Nanobody mutations against gamma-glutamyl-gamma-aminobutyrate hydrolase

An aspartate flanked by a leucine and a histidine sits midway along a long loop of gamma-glutamyl-gamma-aminobutyrate hydrolase from Pseudomonadota. That loop and its surroundings are the site for a 125-residue nanobody. All structures here are models, and the effects on binding are predicted from them, not measured.

Target sequence: MAFKPLIGVTACVKEIGLHPYHISGDKYLRAVSTAAQGLPVILPSLADLSENQQLLAQLDGLLFTGSPSNVEPFHYQGPDSEPGTAHDPQRDATTLPLLRAAIAAGVPVLGICRGFQEMNVAFGGSLHQKVHELPGYLDHREADHPDLAVQYAPAHAVRVQAGGVFQALDLPQEFQVNSIHSQGIDRLAPGLRAEALAPDGLIEAVSVQHSTAFALGVQWHPEWQVLSNPVYLRIFQAFGDACRQRAAQRNGH

Starting nanobody: QVQLQESGGGLVQAGGSLRLSCAASGHTSSIKTMGWFRQAPGKEREFVGAIRTGGGTTSYADSVKDRFTISRDNAKNTVYLEMNNLKPEDTAVYYCAAANARMGKGLPERLVNYWGQGTQVTVSS

Modelled complex:
Amino acid sequence: MAFKPLIGVTACVKEIGLHPYHISGDKYLRAVSTAAQGLPVILPSLADLSENQQLLAQLDGLLFTGSPSNVEPFHYQGPDSEPGTAHDPQRDATTLPLLRAAIAAGVPVLGICRGFQEMNVAFGGSLHQKVHELPGYLDHREADHPDLAVQYAPAHAVRVQAGGVFQALDLPQEFQVNSIHSQGIDRLAPGLRAEALAPDGLIEAVSVQHSTAFALGVQWHPEWQVLSNPVYLRIFQAFGDACRQRAAQRNGH
Amino acid sequence: QVQLQESGGGLVQAGGSLRLSCAASGHTSSIKTMGWFRQAPGKEREFVGAIRTGGGTTSYADSVKDRFTISRDNAKNTVYLEMNNLKPEDTAVYYCAAANARMGKGLPERLVNYWGQGTQVTVSS
Repeated sequence: MAFKPLIGVTACVKEIGLHPYHISGDKYLRAVSTAAQGLPVILPSLADLSENQQLLAQLDGLLFTGSPSNVEPFHYQGPDSEPGTAHDPQRDATTLPLLRAAIAAGVPVLGICRGFQEMNVAFGGSLHQKVHELPGYLDHREADHPDLAVQYAPAHAVRVQAGGVFQALDLPQEFQVNSIHSQGIDRLAPGLRAEALAPDGLIEAVSVQHSTAFALGVQWHPEWQVLSNPVYLRIFQAFGDACRQRAAQRNGH
Repeated sequence: QVQLQESGGGLVQAGGSLRLSCAASGHTSSIKTMGWFRQAPGKEREFVGAIRTGGGTTSYADSVKDRFTISRDNAKNTVYLEMNNLKPEDTAVYYCAAANARMGKGLPERLVNYWGQGTQVTVSS
């Protein structure tokens, strides 16, 4: 009987009616269950840093989800956001310290879109707030279309960088990804490695150098219809394998 | 493969107008941006303008803004460059370009996936 790793999935804080809720997108939970073959649990964004070690001792992996909100720029000493920019301060206060603690504890980590950006910020990097406004870059936002299938369609290639974690996954040197983001990496954090680049040079994937466990972030959405895309599936399978390895170590006691 | 075929180049007097066409054929479903570059004798090729194939957003080089207009016929996979108030400085070989990604502010040359053969535009004084 294979171990089912317990995989924490980060949450956003959203008001529904008069009350705040801690929610995670259905697509992330399904990708953990089906593609990574783990047991997903939603982690509330309560920002209690004293609990991180206790929490991490119970988990076999962590998925840091995408979100329509932006990381608040003060976390990376960036300029103030334009008025009306969506933020999630409870998420920022939760995920940024949790990322640092998880990497230090050797807990497998997968960061997706906003989670990828949080990995960079947590380790001292910075973000462009609006990549589409920068000269020389592509527009990395979704297509202007009401159909989700069109919005999540492949948007551009990425090229795998030599000597990294992605090269070890037996992925093609170059492959197509969806693209649904305004923010992107400006300064890469010390201790991160660029794993894939878009054609405009934007970093689209990172890993944590010298990590004792799987620690990968991607700017695209590999959870989207993950079972239908061999590249997206391979990423989740590699993450799931790392989580099972940790689960086995915890249970072999 | 994608092939790009320009037409409409020629000789025109300063202050005149000219319309270039570029038809795309082959596996065109991947194309998300189409546009134009130009290269004057002895100079580097430079961006002129481009249009997204979805939504029709356009971008232009400052030197041609307000004089040139890009439009697209989606049914024919054809992009047009309408050039008005032409100046001798506009003399160049004009290249059709297509990219498999949506442009942001302009289309950098390194992001172009397909090029046409070029068509000569000569503006006499």

Numbering runs sequentially along each chain and follows no antibody scheme. Every mutation is in the nanobody, and each step is compared with the incumbent, the best design up to that point.

At the start, the nanobody's CDR1 rests K32 against target A155, and CDR2 forms a salt bridge from R52 to that aspartate, D139. CDR3 supplies the other contacts, including A101 against target L138 and L111 against target L138, P199 and D200.

Do K to E at position 105 and L to Y at position 111 raise binding? They don't; predicted binding falls sharply. In the incumbent, CDR3's K105 lies against target E133, and L111 fills a partly nonpolar patch. The variant has no reliable docked position. A glutamate may be repelled by E133, and tyrosine may be too bulky for the patch, but the effects cannot be separated.

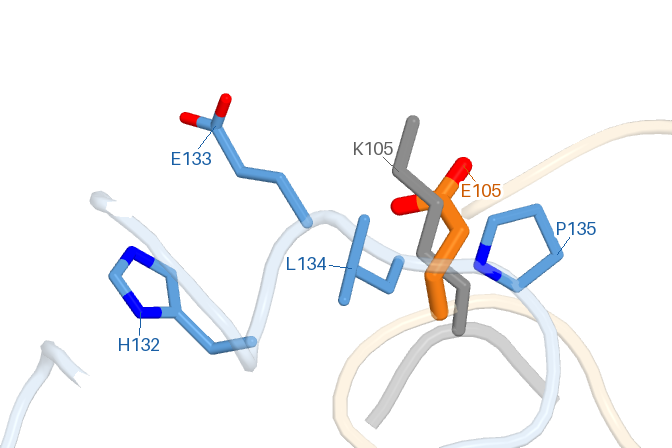
K to E at position 105 near target H132, E133, L134 and P135, with the old side chain gray, the new one orange and target residues blue. Throughout, dashed lines are the polar contacts of just the one model drawn; some don't hold up in repeat predictions, and the text doesn't count them.

Could you tell me whether R to Y at position 102, with L to Y at position 111, improves affinity? No, predicted affinity drops steeply. R102 in CDR3 pairs its backbone with that of target D139 and hydrogen bonds to the backbone of R141. Tyrosine lacks arginine's reach and charge, though the change at 111 may also explain why the model cannot place this variant confidently.

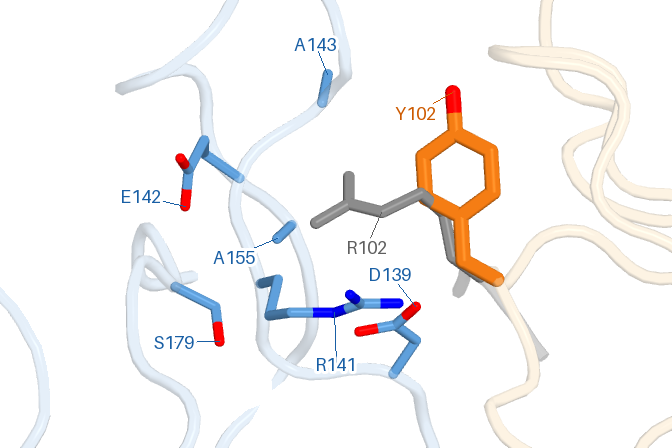
R to Y at position 102, with target D139, R141, E142, A143, A155 and S179.

Do R to I at position 102 and L to Y at position 111 improve binding, or are they a liability? They are a serious predicted liability, again leaving the docking uncertain. Isoleucine's side chain cannot donate hydrogen bonds to the target loop. Tyrosine at 111 is common to all the variants so far, which makes it suspect, but it has not appeared alone.

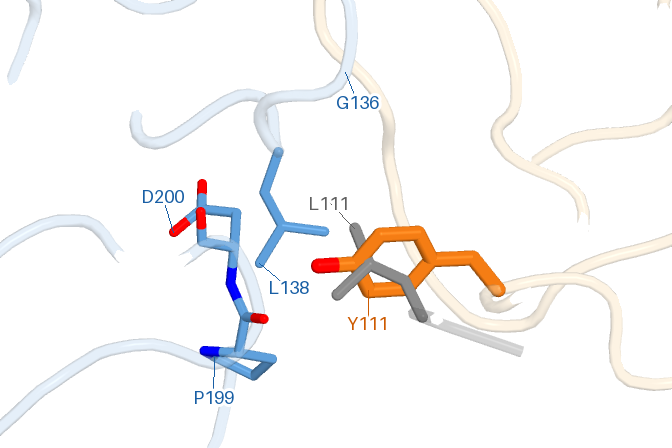
L to Y at position 111, with target G136, L138, P199 and D200.

What is the expected outcome of N to H at position 100? Probably much diminished binding. N100 in CDR3 only grazes target A155, yet histidine here leaves no dependable complex. So faint a contact does not explain the result; perhaps the ring disturbs the shape of CDR3.

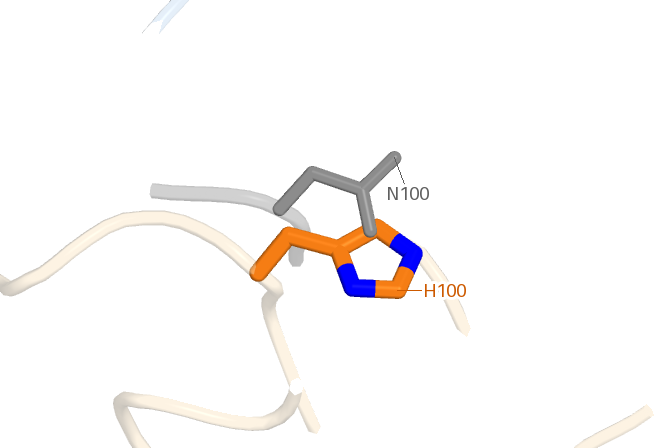
N to H at position 100, with no target residue close enough to be drawn.

Would I regret ordering K to P at position 32 with G to N at position 106? No, predicted binding improves, and this variant becomes the incumbent. In CDR1, proline gives up the lysine's contact with target A155. In CDR3, asparagine hydrogen bonds to the backbone of target G136, where glycine had no lasting contact.

Nearby, R102 gains a salt bridge to target D139 and a hydrogen bond to the E142 backbone, while K105 pairs its backbone with that of target H132. The new bond at 106 may steady CDR3, but proline could also help by stiffening CDR1.

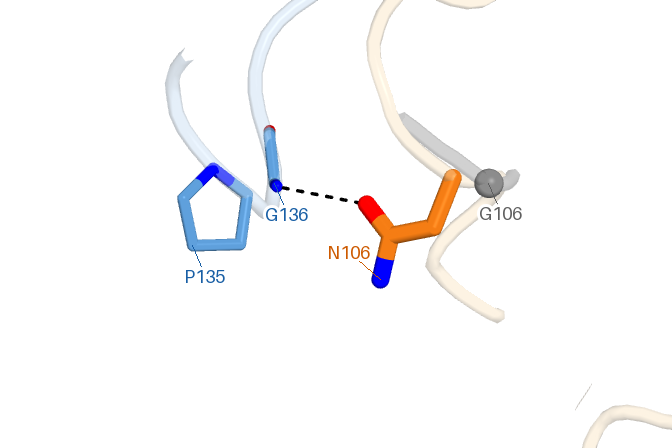
G to N at position 106, with target P135 and G136.

Do A to V at position 101 and R to S at position 102 raise binding? They don't; the prediction is far weaker. Valine meets target L138 just as alanine does. Serine keeps the backbone pairing with D139 but loses the salt bridge and the bonds to target R141 and E142, presumably because it is short and uncharged. Further along CDR3, R110 lets go of target G136, and L111 of D200.

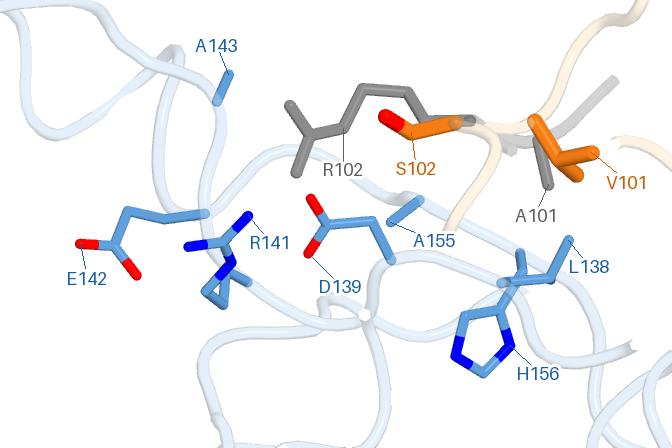
R to S at position 102 and A to V at position 101, with target L138, D139, R141, E142, A143, A155 and H156.

Could you tell me whether R to T at position 52 and L to R at position 111 improve affinity? No, modelled affinity drops a long way, and the nanobody docks differently. Threonine in CDR2 loses the salt bridge to target D139. R111 leaves the leucine's patch, bonding to the target's E142 backbone and lying against the similarly charged R141. Either the lost charge pair or the lost nonpolar contact could drive the move.

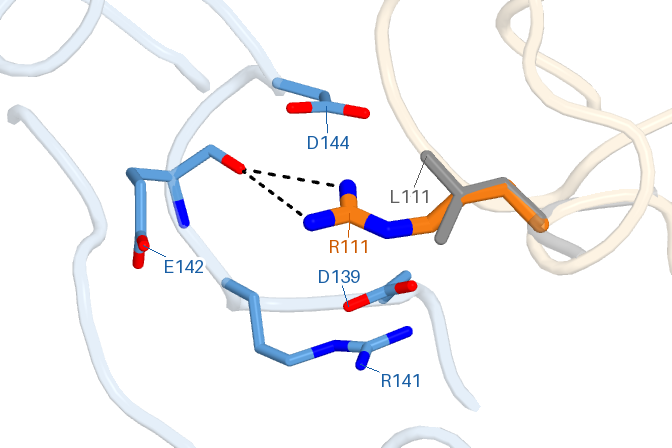
L to R at position 111, with the old binder laid onto the new pose and target D139, R141, E142 and D144 drawn.

Does L to F at position 111 improve binding, or is it a liability? It is a predicted liability. Phenylalanine touches the same target residues as leucine: L138, P199 and D200. However, R102 loses its salt bridge to target D139 and its bond to E142, and G104 loses its backbone pairing with target Y137. The larger ring seems to fit only by nudging the rest of CDR3.

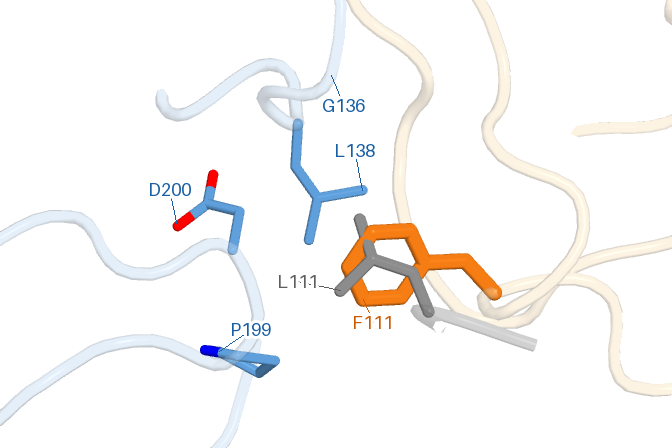
L to F at position 111, with target G136, L138, P199 and D200.

What is the expected outcome of G to I at position 54 with M to S at position 103? Probably improved binding, so both mutations enter the incumbent. Isoleucine gives CDR2 a nonpolar surface against target A143 and H145, where glycine had no stable contact. In CDR3, methionine only brushes target Y137, L138 and D139, and serine brushes D139.

R102 now lies along target E142 and A143 and bonds to the S179 backbone. The interactions lost in the previous step are lost here too, so they appear dispensable when others replace them. The added packing is a plausible source of the gain, though neither mutation is isolated.

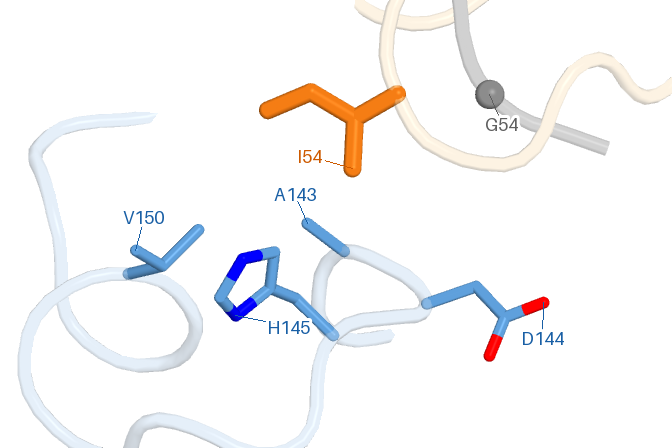
G to I at position 54, with target A143, D144, H145 and V150.

Is E to P at position 109 something I'd regret ordering? No, binding is predicted to improve, and the proline is carried forward. Neither residue keeps hold of the target, so contacts do not explain the gain. Proline may fix this stretch of CDR3 in a useful shape, or removing a negative charge near an acidic site may help.

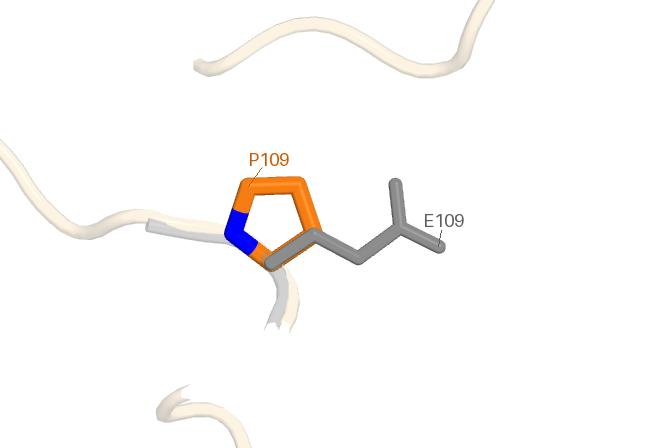
E to P at position 109, with no target residue close enough to be drawn.

Does R to Y at position 102, on its own, raise binding? It doesn't; it lowers predicted binding. Tyrosine retains the backbone pairing with target D139 and the contact with A143, but loses the contact with E142 and the bonds to the R141 and S179 backbones. This suggests that arginine's hydrogen-bond donors, well suited to backbone carbonyls, matter beyond its bulk.

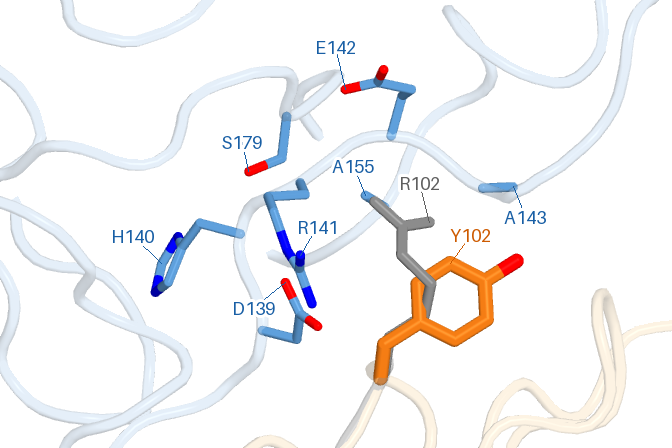
R to Y at position 102, with target D139, H140, R141, E142, A143, A155 and S179.

Could you tell me whether N to K at position 106 and L to F at position 111 improve affinity? No, expected affinity drops heavily, and no trustworthy docking emerges. The incumbent's N106 rests against target P135 and bonds to the G136 backbone, a close fit that a long lysine may not reproduce. Phenylalanine is unfavorable alone in an earlier design, so both mutations may contribute.

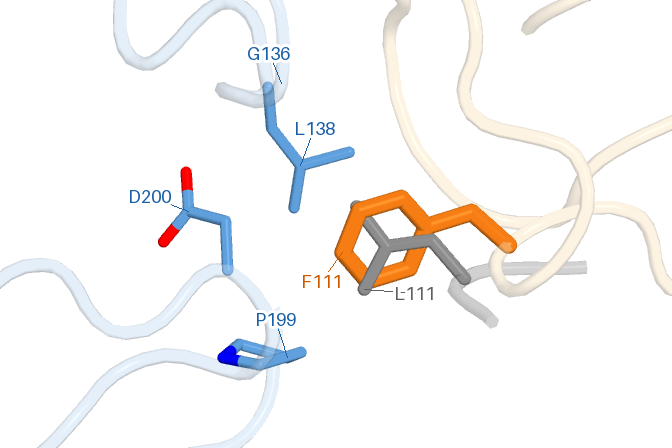
L to F at position 111, with target G136, L138, P199 and D200.

Do A to L at position 101 and L to V at position 111 improve binding, or are they a liability? They are a large predicted liability. L101 reaches beyond target L138 to H156 and P199, while the shorter V111 keeps L138 and P199 but misses D200. K105 and R110 pick up target P135 and D200, respectively, but I54 loses A143 and H145, and R102 loses E142. Moving bulk between these positions may tilt the nanobody away from that end of the site.

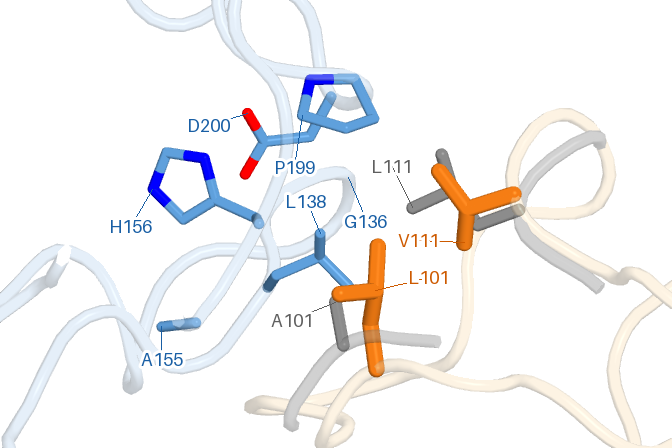
L to V at position 111 and A to L at position 101, with target G136, L138, A155, H156, P199 and D200.

What is the expected outcome of L to G at position 111? Probably greatly diminished binding. Without a side chain, this position hardly reaches target L138 and P199. P108 settles against target Y137 and L138, and R102 regains its salt bridge to D139, but I54 again loses A143 and H145, and R102 loses E142. Leucine appears both to fill its patch and to position distant parts of the interface.

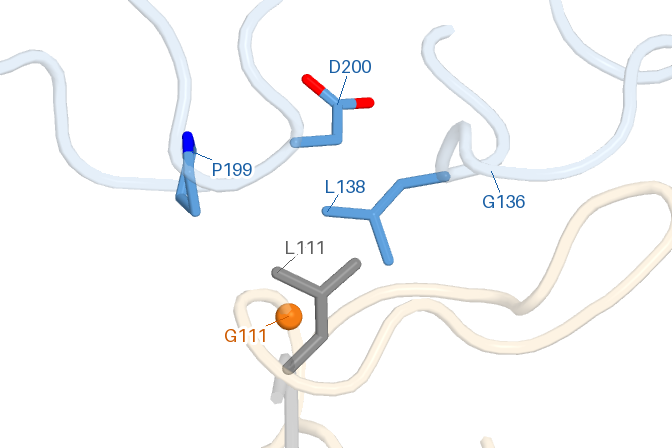
L to G at position 111, with target G136, L138, P199 and D200.

Would I regret ordering R to F at position 102 with G to Y at position 104? Probably; predicted binding gets much worse, and the nanobody shifts. Phenylalanine loses all of arginine's hydrogen bonds and only skims target L138, A155 and H156. G104 in CDR3 lightly touches target H132 and Y137 through D139, whereas tyrosine lies against A143 and bonds to the V150 backbone.

R52 trades its salt bridge with target D139 for a bond to the P154 backbone. There may be no room for a ring at 104 in the original arrangement, although arginine's removal clouds that inference.

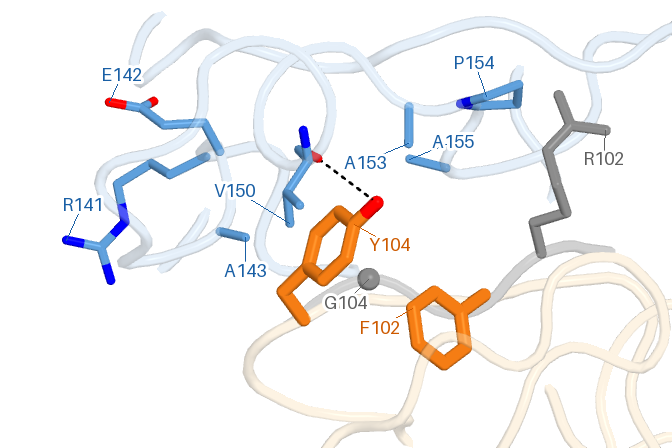
R to F at position 102 and G to Y at position 104, with the old binder laid onto the new pose and target R141, E142, A143, V150, A153, P154 and A155 drawn.

Do N to Y at position 100 and S to D at position 103 raise binding? They don't; predicted binding is far lower, with no convincing placement. In the incumbent, N100 just reaches target A155, and S103 just reaches L138 and D139. Aspartate could be repelled by D139, and tyrosine could distort CDR3, as suspected for histidine at 100.

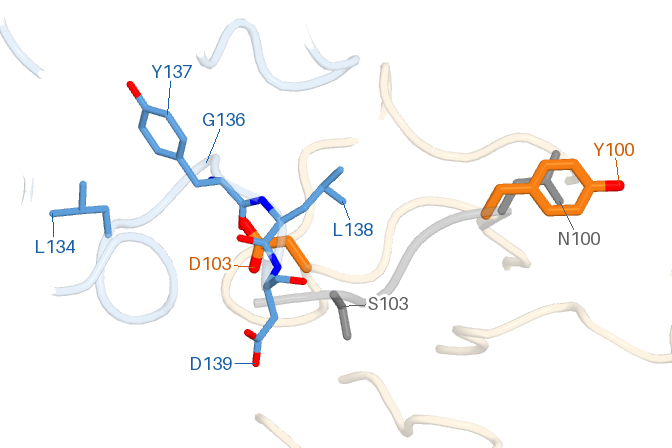
N to Y at position 100 and S to D at position 103, with the variant laid onto the earlier design's pose and target L134, G136, Y137, L138 and D139 drawn.

Could you tell me whether N to A at position 100 and R to M at position 102 improve affinity? No, predicted affinity drops. Alanine preserves the faint contact with target A155. Methionine keeps the D139 backbone pairing and lies against D139 and A143, but loses the E142 contact and the bonds to R141 and S179. As with tyrosine, packing seems an incomplete substitute for arginine's polar tip, though alanine may share the cost.

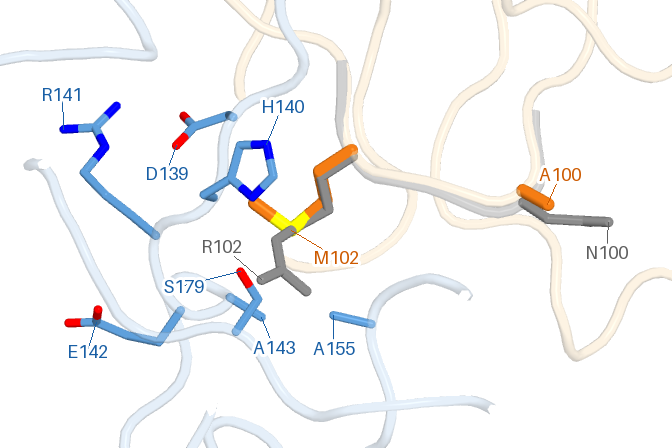
R to M at position 102 and N to A at position 100, with target D139, H140, R141, E142, A143, A155 and S179.

The best design overall is the incumbent, carrying P32, I54, S103, N106 and P109. It is predicted to bind far better than the starting nanobody, and its interface is modelled with confidence.

Final nanobody: QVQLQESGGGLVQAGGSLRLSCAASGHTSSIPTMGWFRQAPGKEREFVGAIRTIGGTTSYADSVKDRFTISRDNAKNTVYLEMNNLKPEDTAVYYCAAANARSGKNLPPRLVNYWGQGTQVTVSS

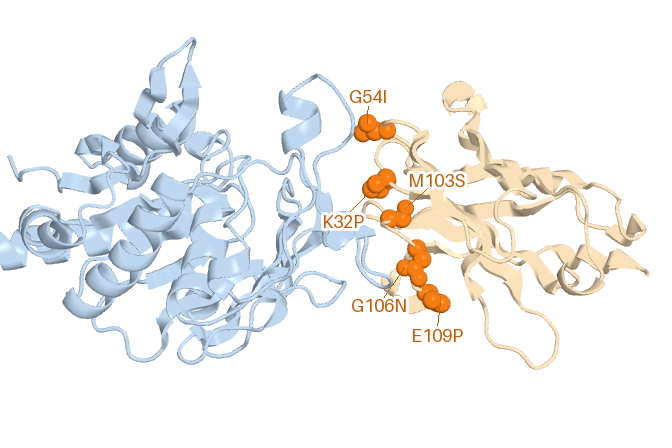
The whole final complex, with the target pale blue, the binder pale orange and the side chains that differ from the start as orange spheres.

The predictions favor a binder that follows the target loop's backbone and holds nonpolar contacts on either side. The clearest preferences are arginine at 102, bonding to the backbones of target D139, R141 and S179, and leucine at 111, fitted against target L138, P199 and D200. Position 109 favors proline over glutamate without touching the target.

On evidence from paired mutations, the predictions also favor a nonpolar isoleucine at 54 against target A143 and H145, asparagine at 106 for the G136 backbone, and positive residues at 52 and 105 beside target D139 and E133. Small residues seem to suit 101, 103 and 104.

They disfavor rings at 100, replacing arginine at 102, and enlarging or shrinking the leucine at 111, and more tentatively acidic residues at 103 or 105. A new contact is a poor bargain in these models when it pulls the rest of the interface out of place.